# Designing a minibinder for a DUF11 domain-containing protein

The target is a DUF11 domain-containing protein from Alphaproteobacteria.

Target sequence: MRNLLLFGSLACLAAGGVAANSGVAIEKSVYVERADVRAGKPVRALEPAEEVRKGDTVVLMLEWNAPGRERSFTVSSRVPRDLAFQRSGGKAPQVSIDGGRNWGDLAELRIGARRASPEDVTHLRWQVSNAEAALGRGVLTYSAIVR

Starting binder: DILIVDIYENENNVIFKFKVGKEPADYLPLPKSDIEKYSFEELVEVLASFISKSFGEKHAEKFKERALQ

Predicted structure:
């Protein structure tokens, strides 16, 4: 199995794949859950994702920074093909299962007669409201399973 | 189901993990620089707001009750 190094996500900020309006900077980080023991108890620790394996849970973190901005904007992100989307908590994203052509709530999207599953998600986008943007910075997250 | 909260760190962030029952966990990373500026009560409110959006107001209120006792 080839090692998947997501470390270059910072280098991808200028390359596209994460889109934001003018004046918003986005920093992407990826972490992997690893089994660990803390005070004699089994726990799951987060580590920077330098190597991942099939079945690992990864957490993708999008930090946006928009100092002085008071207008709403959208943050969008493509789910890498090697990852199966699992969940995004807190601020709910719209999702796409068709490469960004159609967007909606995951629970309402369909593939023919069946409902879409999280693993069908190809893209995510979050609307950052005027009030949220006025804070000047924020963080959006989602988890995924390595295929 | 009971809300479980775990805390992790990386270089620049404290990462709060929230889990309810068998649902997948949700994660809230907060920059360490921001946390240093929060009062405890402000931090609790930030975490509760996230829990409410992720798992509902009932879990958020229980979290605040426990944290502020």
């Amino acid at each position: 199995m080839r090692n998947l190094l997501l470390f270059g996500s910072l280098a991808c900020l200028a390359a596209g794949g994460v889109a934001a309006n003018s004046g918003v900077a986005i920093e992407k980080s990826v972490y992997v859950e690893r089994a660990d023991v803390r005070a004699g108890k089994p726990v799951r620790a987060l580590e920077p994702a330098e190597e991942v394996r099939k079945g690992d849970t990864v957490v993708l973190m999008l930090e946006w920074n928009a100092p002085g901005r008071e207008r709403s904007f959208t943050v969008s992100s493509r789910v890498p093909r090697d990852l199966a989307f699992q969940r995004s908590g807190g601020k709910a994203p719209q999702v796409s299962i068709d490469g960004g052509r159609n967007w909606g709530d995951l629970a309402e999207l369909r593939i023919g007669a069946r409902r879409a599953s999280p693993e069908d998600v190809t893209h995510l986008r979050w609307q950052v409201s005027n009030a949220e943007a006025a804070l000047g910075r924020g963080v959006l997250t989602y988890s995924a399973i390595v295929r | 189901d009971i809300l479980i909260v775990d805390i992790y760190e990386n270089e620049n962030n404290v990462i709060f993990k929230f889990k309810v029952g068998k649902e997948p966990a949700d994660y809230l990373p907060l920059p360490k620089s921001d946390i240093e500026k929060y009062s405890f009560e402000e931090l609790v409110e930030v975490l509760a707001s996230f829990i409410s959006k992720s798992f509902g107001e009932k879990h958020a209120e229980k979290f605040k009750e426990r944290a502020l006792q």

Every structure and outcome described here comes from computational prediction, not measurement.

## 1. What happens when the binder's Asn10 changes to Val?

Predicted binding is far stronger than for the starting design. In the binder's first strand, Asn10 hydrogen-bonds to target Tyr31 and rests against it. Val gives up the bond but touches both Tyr31 and Leu46, suggesting that this patch prefers a nonpolar partner. Binder Tyr8 also gains a hydrogen bond to target Glu33. This mutant becomes the reference, the best design so far, on which further edits are made.

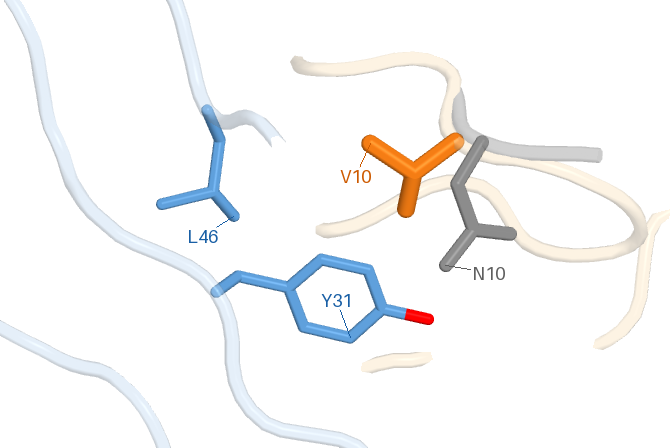
Asn10 to Val beside target Tyr31 and Leu46, with the old side chain gray, the new one orange and target residues blue. Here and below, any dashes link polar atoms that lie close in one sampled model; the text follows the consensus of the predictions, so the two can differ.

## 2. How does Tyr8 to Leu compare?

The mutant ranks far lower, so Tyr stays. On the same strand, Tyr8 lies across target Glu33, Arg44, Ala45 and Leu46 and hydrogen-bonds to Glu33. Leu reaches only Leu46, and binder Tyr27 loses its packing against that glutamate. A broad, flat ring probably covers this surface better than a branched chain.

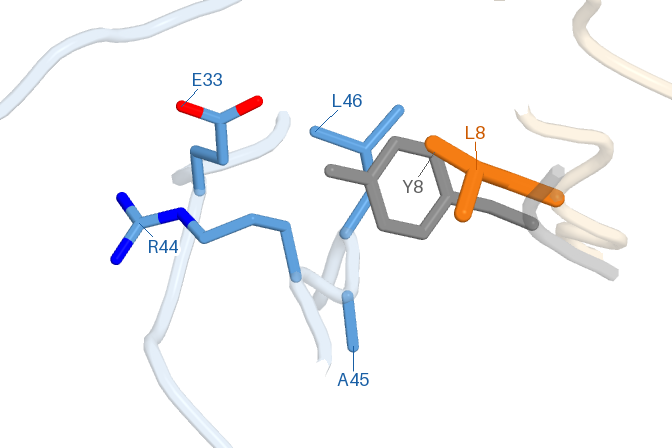
Tyr8 to Leu, with target Glu33, Arg44, Ala45 and Leu46.

## 3. What does Ile15 to Gln do?

Predicted binding is much weaker. Ile15, in the second strand, sits against target Tyr31 and Leu46, whereas the Gln mutant cannot be placed reliably on the target. A polar amide likely suits this greasy patch poorly, and Ile is kept.

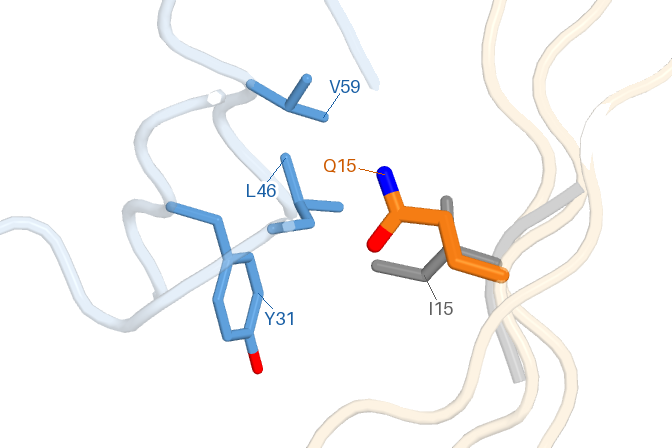
Ile15 to Gln on the reference pose, near target Tyr31, Leu46 and Val59.

## 4. What comes of Ile2 to Lys, Pro29 to Met, Phe50 to Tyr and Lys58 to Glu together?

The combination ranks far lower and is dropped. In the reference, third-strand Pro29 touches target Met61, Val139 and Thr141, while Phe50 in the second helix covers Gly89 and Gly90. Loop residue Ile2 and third-helix Lys58 make no lasting target contact. The mutant yields no dependable complex, and no single edit can be blamed.

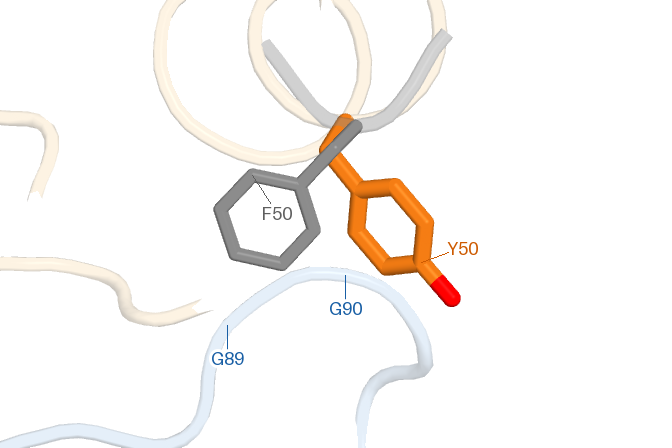
Phe50 to Tyr on the reference pose, beside target Gly89 and Gly90.

## 5. And Pro29 to Gln by itself?

Predicted binding weakens sharply, leaving the reference unchanged. Where Pro nestles against target Met61, Val139 and Thr141, Gln gives no trustworthy pose. The compact, nonpolar ring may both fit this surface and hold the binder's backbone in shape.

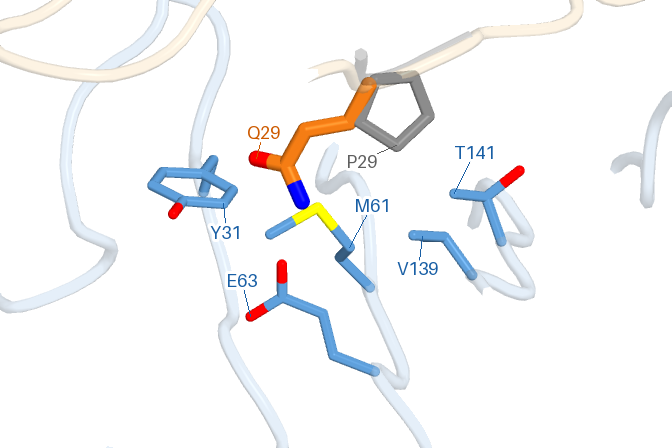
Pro29 to Gln on the reference pose, near target Met61, Val139 and Thr141.

## 6. What is the effect of Pro24 to Asn?

This mutant ranks lower and is set aside. Loop residue Pro24 touches target Gln86. Asn keeps that contact, leans on Arg87 and hydrogen-bonds to it through the backbone, while binder Tyr27 stops packing against target Glu33. The added contacts do not explain the decline; lost loop rigidity might.

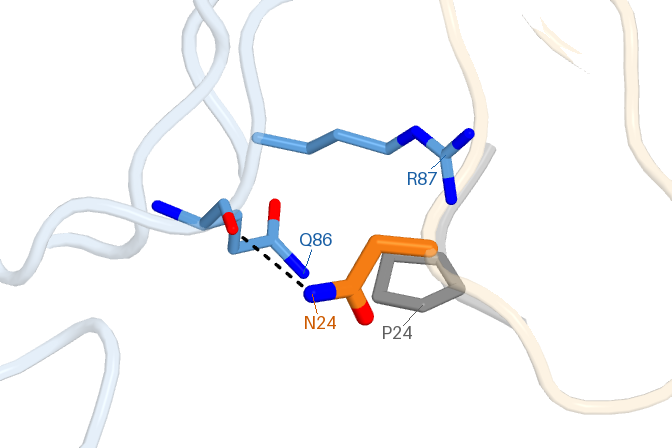
Pro24 to Asn, with target Gln86 and Arg87.

## 7. How does Tyr27 to Lys fare?

It ranks far below the reference. Tyr27, in the third strand, hydrogen-bonds to target Glu33, packs against Glu33, Val59 and Ser143, and bonds to Thr141 through its backbone. Lys could in principle pair with the glutamate, yet no convincing pose emerges. Charge apparently cannot replace the ring, so Tyr remains.

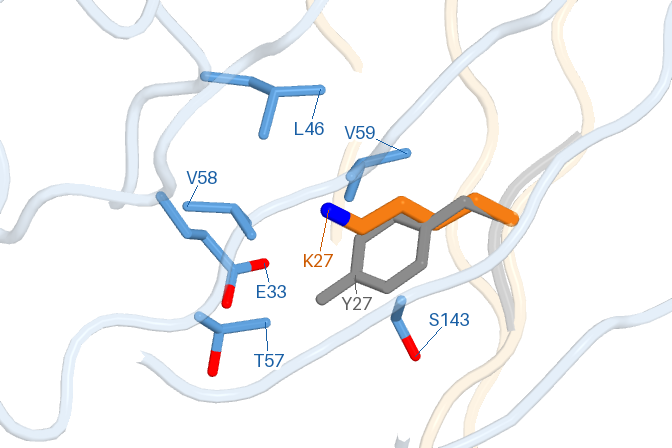
Tyr27 to Lys on the reference pose, near target Glu33, Val59 and Ser143.

## 8. What follows from the charge reversal Glu23 to Lys?

Predicted binding is essentially unchanged. Glu23 forms a salt bridge from its loop to target Arg87, while Lys finds no stable partner. The bridge seems to contribute little, perhaps because water competes for both charges. The reference keeps Glu.

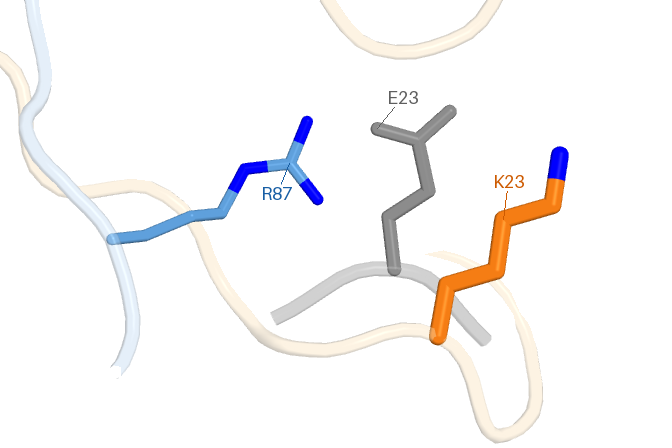
Glu23 to Lys beside target Arg87.

## 9. What difference does Asp6 to Glu make?

The mutant ranks far higher and becomes the reference. First-strand Asp6 only grazes target Arg44, and the longer Glu lies near target Glu33, a like charge, which hardly explains the gain. The interface also shifts elsewhere. Binder Val10 reaches target Glu47 and Pro48, and binder Glu11 hydrogen-bonds to Tyr31. Meanwhile, Tyr8 loses its bond to target Glu33, Tyr27 its backbone bond to Thr141, and Pro29 its contact with Val139. The benefit may lie in this wider resettling.

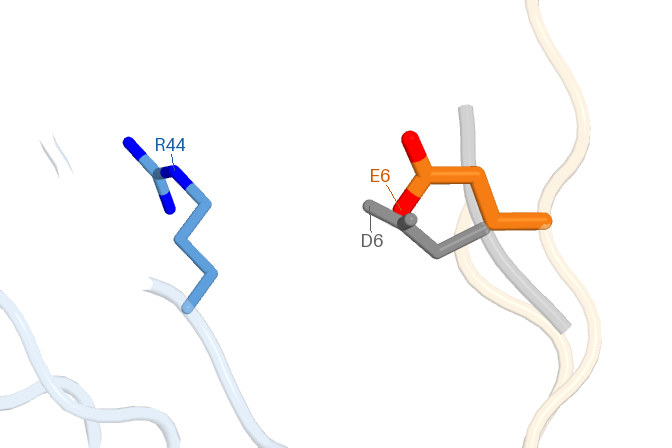
Asp6 to Glu beside target Arg44.

## 10. What about Tyr8 to Phe, Asp26 to Met, Ser33 to Glu and Phe50 to Tyr at once?

Predicted binding is stronger, and all four edits enter the reference. Phe8 spreads over target Arg44, Ala45 and Leu46, where Tyr8 had been touching only Leu46. In the third strand, Met26 rests on Gly89, giving up Asp's salt bridge to Arg87 and hydrogen bond to the Gly89 backbone. The binder's new Glu33, in the first helix, forms a salt bridge with target Arg137, where Ser had no steady contact. Tyr50 keeps Gly90 but leaves Gly89.

Elsewhere, binder Glu6 now touches target Arg44, Ile15 meets Met61 and Pro24 meets Arg87, while the recent gains of Val10 and Glu11 disappear. Broader packing and the new charge pair could both help, but no edit can be credited alone.

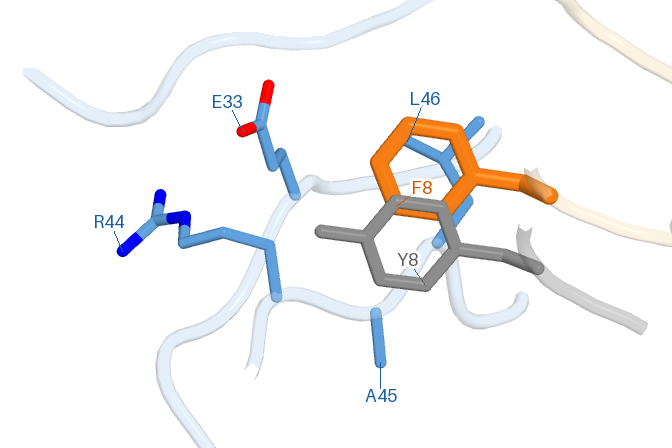
Tyr8 to Phe, with target Glu33, Arg44, Ala45 and Leu46.

## 11. Where does Glu11 to Asp lead?

The ranking hardly moves, and Glu stays. Loop residue Glu11 merely brushes target Tyr31, whereas Asp hydrogen-bonds to it. The new bond may only repay the cost of shedding water.

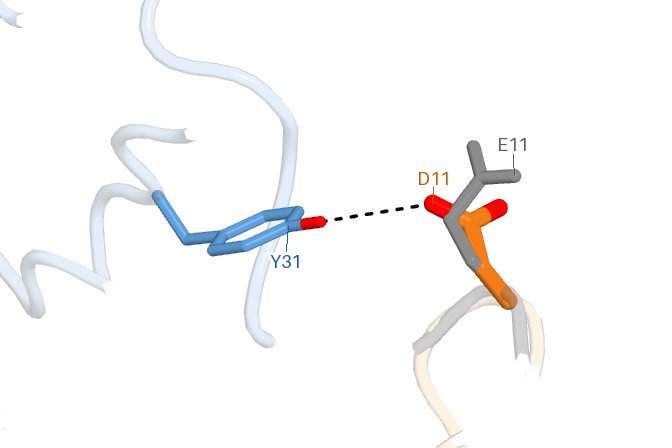
Glu11 to Asp beside target Tyr31.

## 12. What happens with Tyr27 to His?

Predicted binding is far weaker, and the edit is discarded. Tyr's contacts with target Glu33, Thr57, Val59, Thr141 and Ser143 give way to a different pose, with His against Tyr31. The smaller, more polar ring is probably inadequate as an anchor.

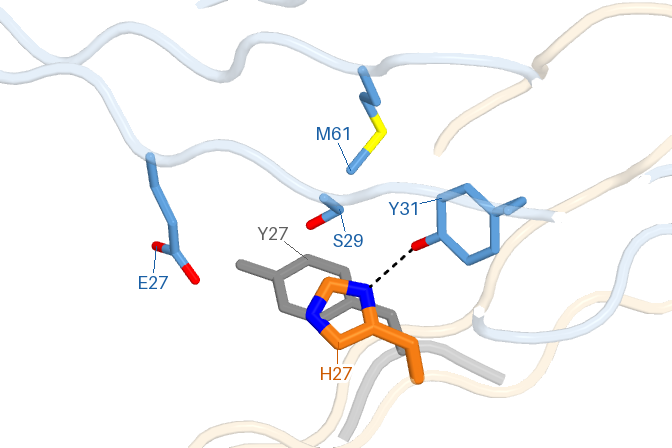
Tyr27 to His near target Tyr31 and Met61, with the reference laid onto the mutant's pose.

## 13. How does the binder respond to Ile15 to Pro?

It ranks much lower, so Ile remains. Ile15 now packs against target Leu46 and Met61, but with Pro the placement becomes uncertain. Although nonpolar, Pro is shorter and lacks the backbone NH used in strand pairing, so it may disrupt the binder's own sheet.

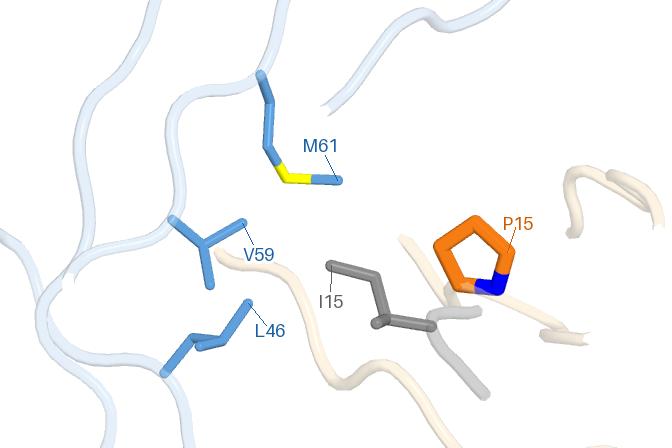
Ile15 to Pro, with target Leu46, Val59 and Met61.

## 14. What does Phe55 to Leu change?

Predicted binding stays about level. Phe55, in the second helix, lies against target Arg87, which Leu scarcely reaches. That contact appears dispensable, though the reference retains Phe.

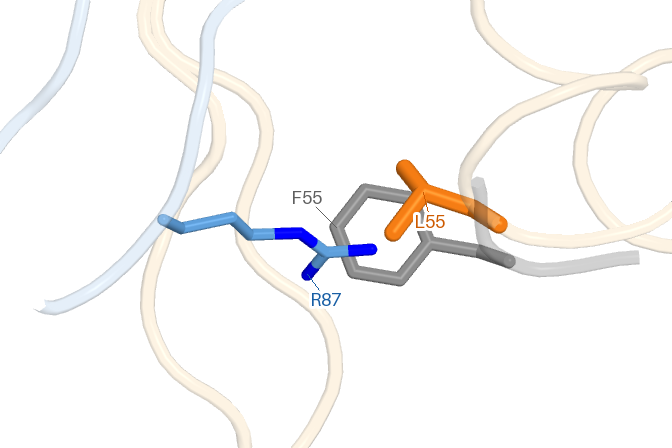
Phe55 to Leu beside target Arg87.

## 15. How does Glu6 to Ser turn out?

The mutant ranks far lower and is not kept. Glu6 packs against target Arg44, close to target Glu33. Ser removes the like-charge pairing, yet the binder adopts another pose, with Ser just skimming Arg137. Since Asp also ranks below Glu, side-chain reach may matter here.

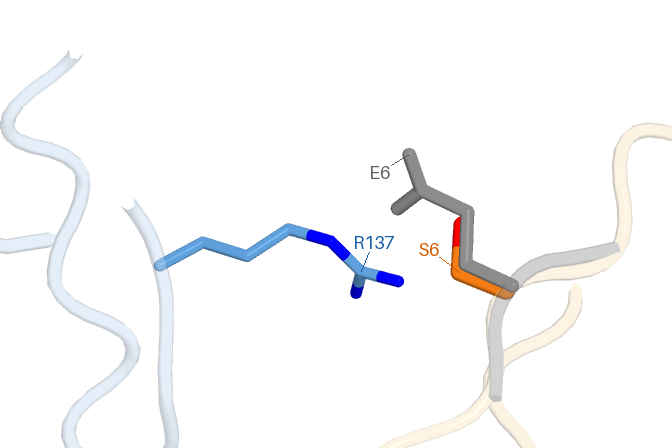
Glu6 to Ser near target Arg137, with the reference laid onto the mutant's pose.

## 16. What results from Asn13 to Asp?

Much weaker binding is predicted, and Asn stays. Second-strand Asn13 rests on target Met61, whereas Asp ends up faintly touching Gly89 in a changed pose. As their shapes are similar, the likely cause is a charge that is costly to bury beside methionine.

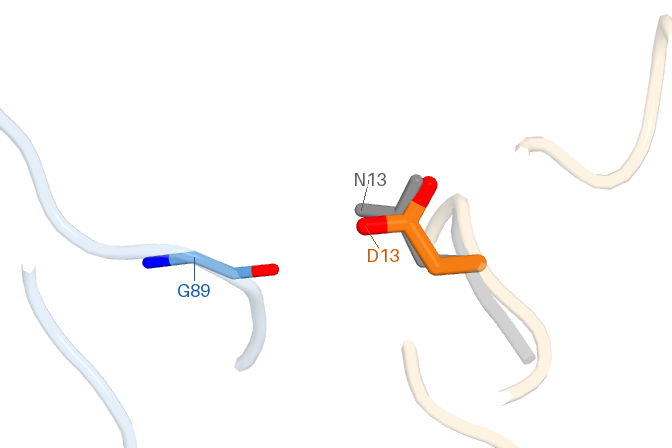
Asn13 to Asp near target Gly89, with the reference laid onto the mutant's pose.

## 17. What do Phe8 to Lys, Glu23 to Tyr, Pro29 to Gln and Pro31 to Tyr do jointly?

Together they rank far lower, and none is adopted. The binder docks differently. Lys8 abandons Phe's patch at target Arg44 to Leu46 for a spot near the like-charged Arg137, and Tyr23 lacks Glu's bridge to Arg87. Gln29 moves from Val139 and Thr141 to a backbone pairing with Leu46. Third-strand Tyr31 trades Pro's contacts with Arg137 and Val139 for target Glu33, Arg44 and Leu46. Pro29 to Gln was damaging alone earlier, but its share here is unknown.

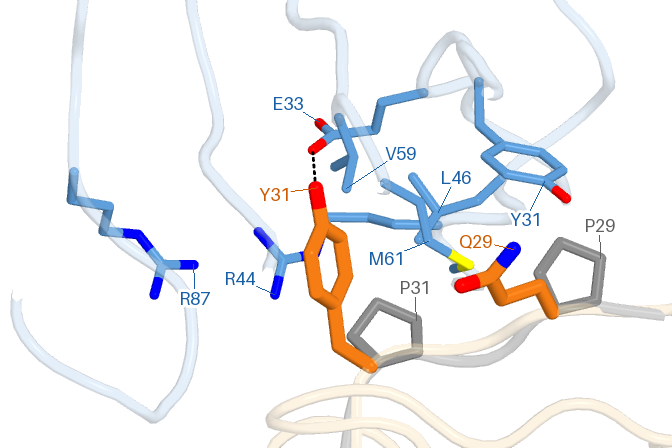
Pro29 to Gln and Pro31 to Tyr near target Glu33, Arg44 and Leu46, with the reference laid onto the mutant's pose.

## 18. How does Tyr27 to Trp compare?

It ranks about even with the reference, which keeps Tyr. Trp preserves packing on target Glu33 and Val59 and the backbone bond to Thr141, while exchanging Thr57 and Ser143 for Leu46. The hydrogen bond to target Glu33 goes, as does binder Lys17's packing there. Considering Lys and His too, a large aromatic surface seems more important than the hydroxyl.

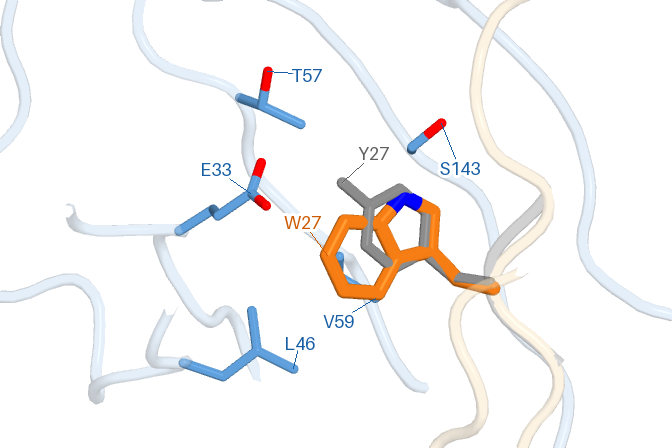
Tyr27 to Trp, with target Glu33, Leu46, Thr57, Val59 and Ser143.

## What the target asks of a binder

The best design is mutant 10, carrying Asp6 to Glu, Tyr8 to Phe, Asn10 to Val, Asp26 to Met, Ser33 to Glu and Phe50 to Tyr. It ranks far above the start, and its interface is predicted with confidence.

Final binder: DILIVEIFEVENNVIFKFKVGKEPAMYLPLPKEDIEKYSFEELVEVLASYISKSFGEKHAEKFKERALQ

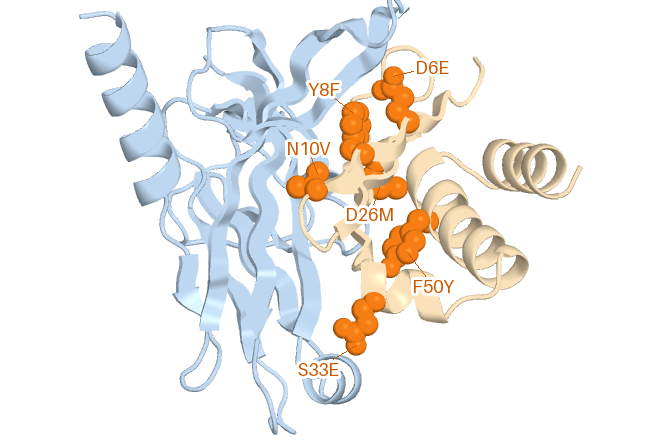
The final complex, with the target pale blue, the binder pale orange and the changed side chains as orange spheres.

The predictions favor nonpolar coverage of the target's strands around Tyr31, Leu46, Val59 and Met61. On the binder, that means an aromatic ring at 8, Val at 10, Ile at 15 and Tyr or Trp at 27. They also favor Pro at 24 and 29, neutral Asn at 13, and Glu over shorter residues at 6.

Binder Lys17 pairs with target Glu33, and binder Glu33 and Asp34 with target Arg137, though these bridges are not tested separately. The contacts of binder positions 23 and 55 with target Arg87 appear more forgiving.

The predictions argue against shrinking the rings at 8 and 27, placing Gln at 15 or 29, putting Pro at 15, and introducing charge at 13 or 27. An extra hydrogen bond alone does not ensure stronger predicted binding.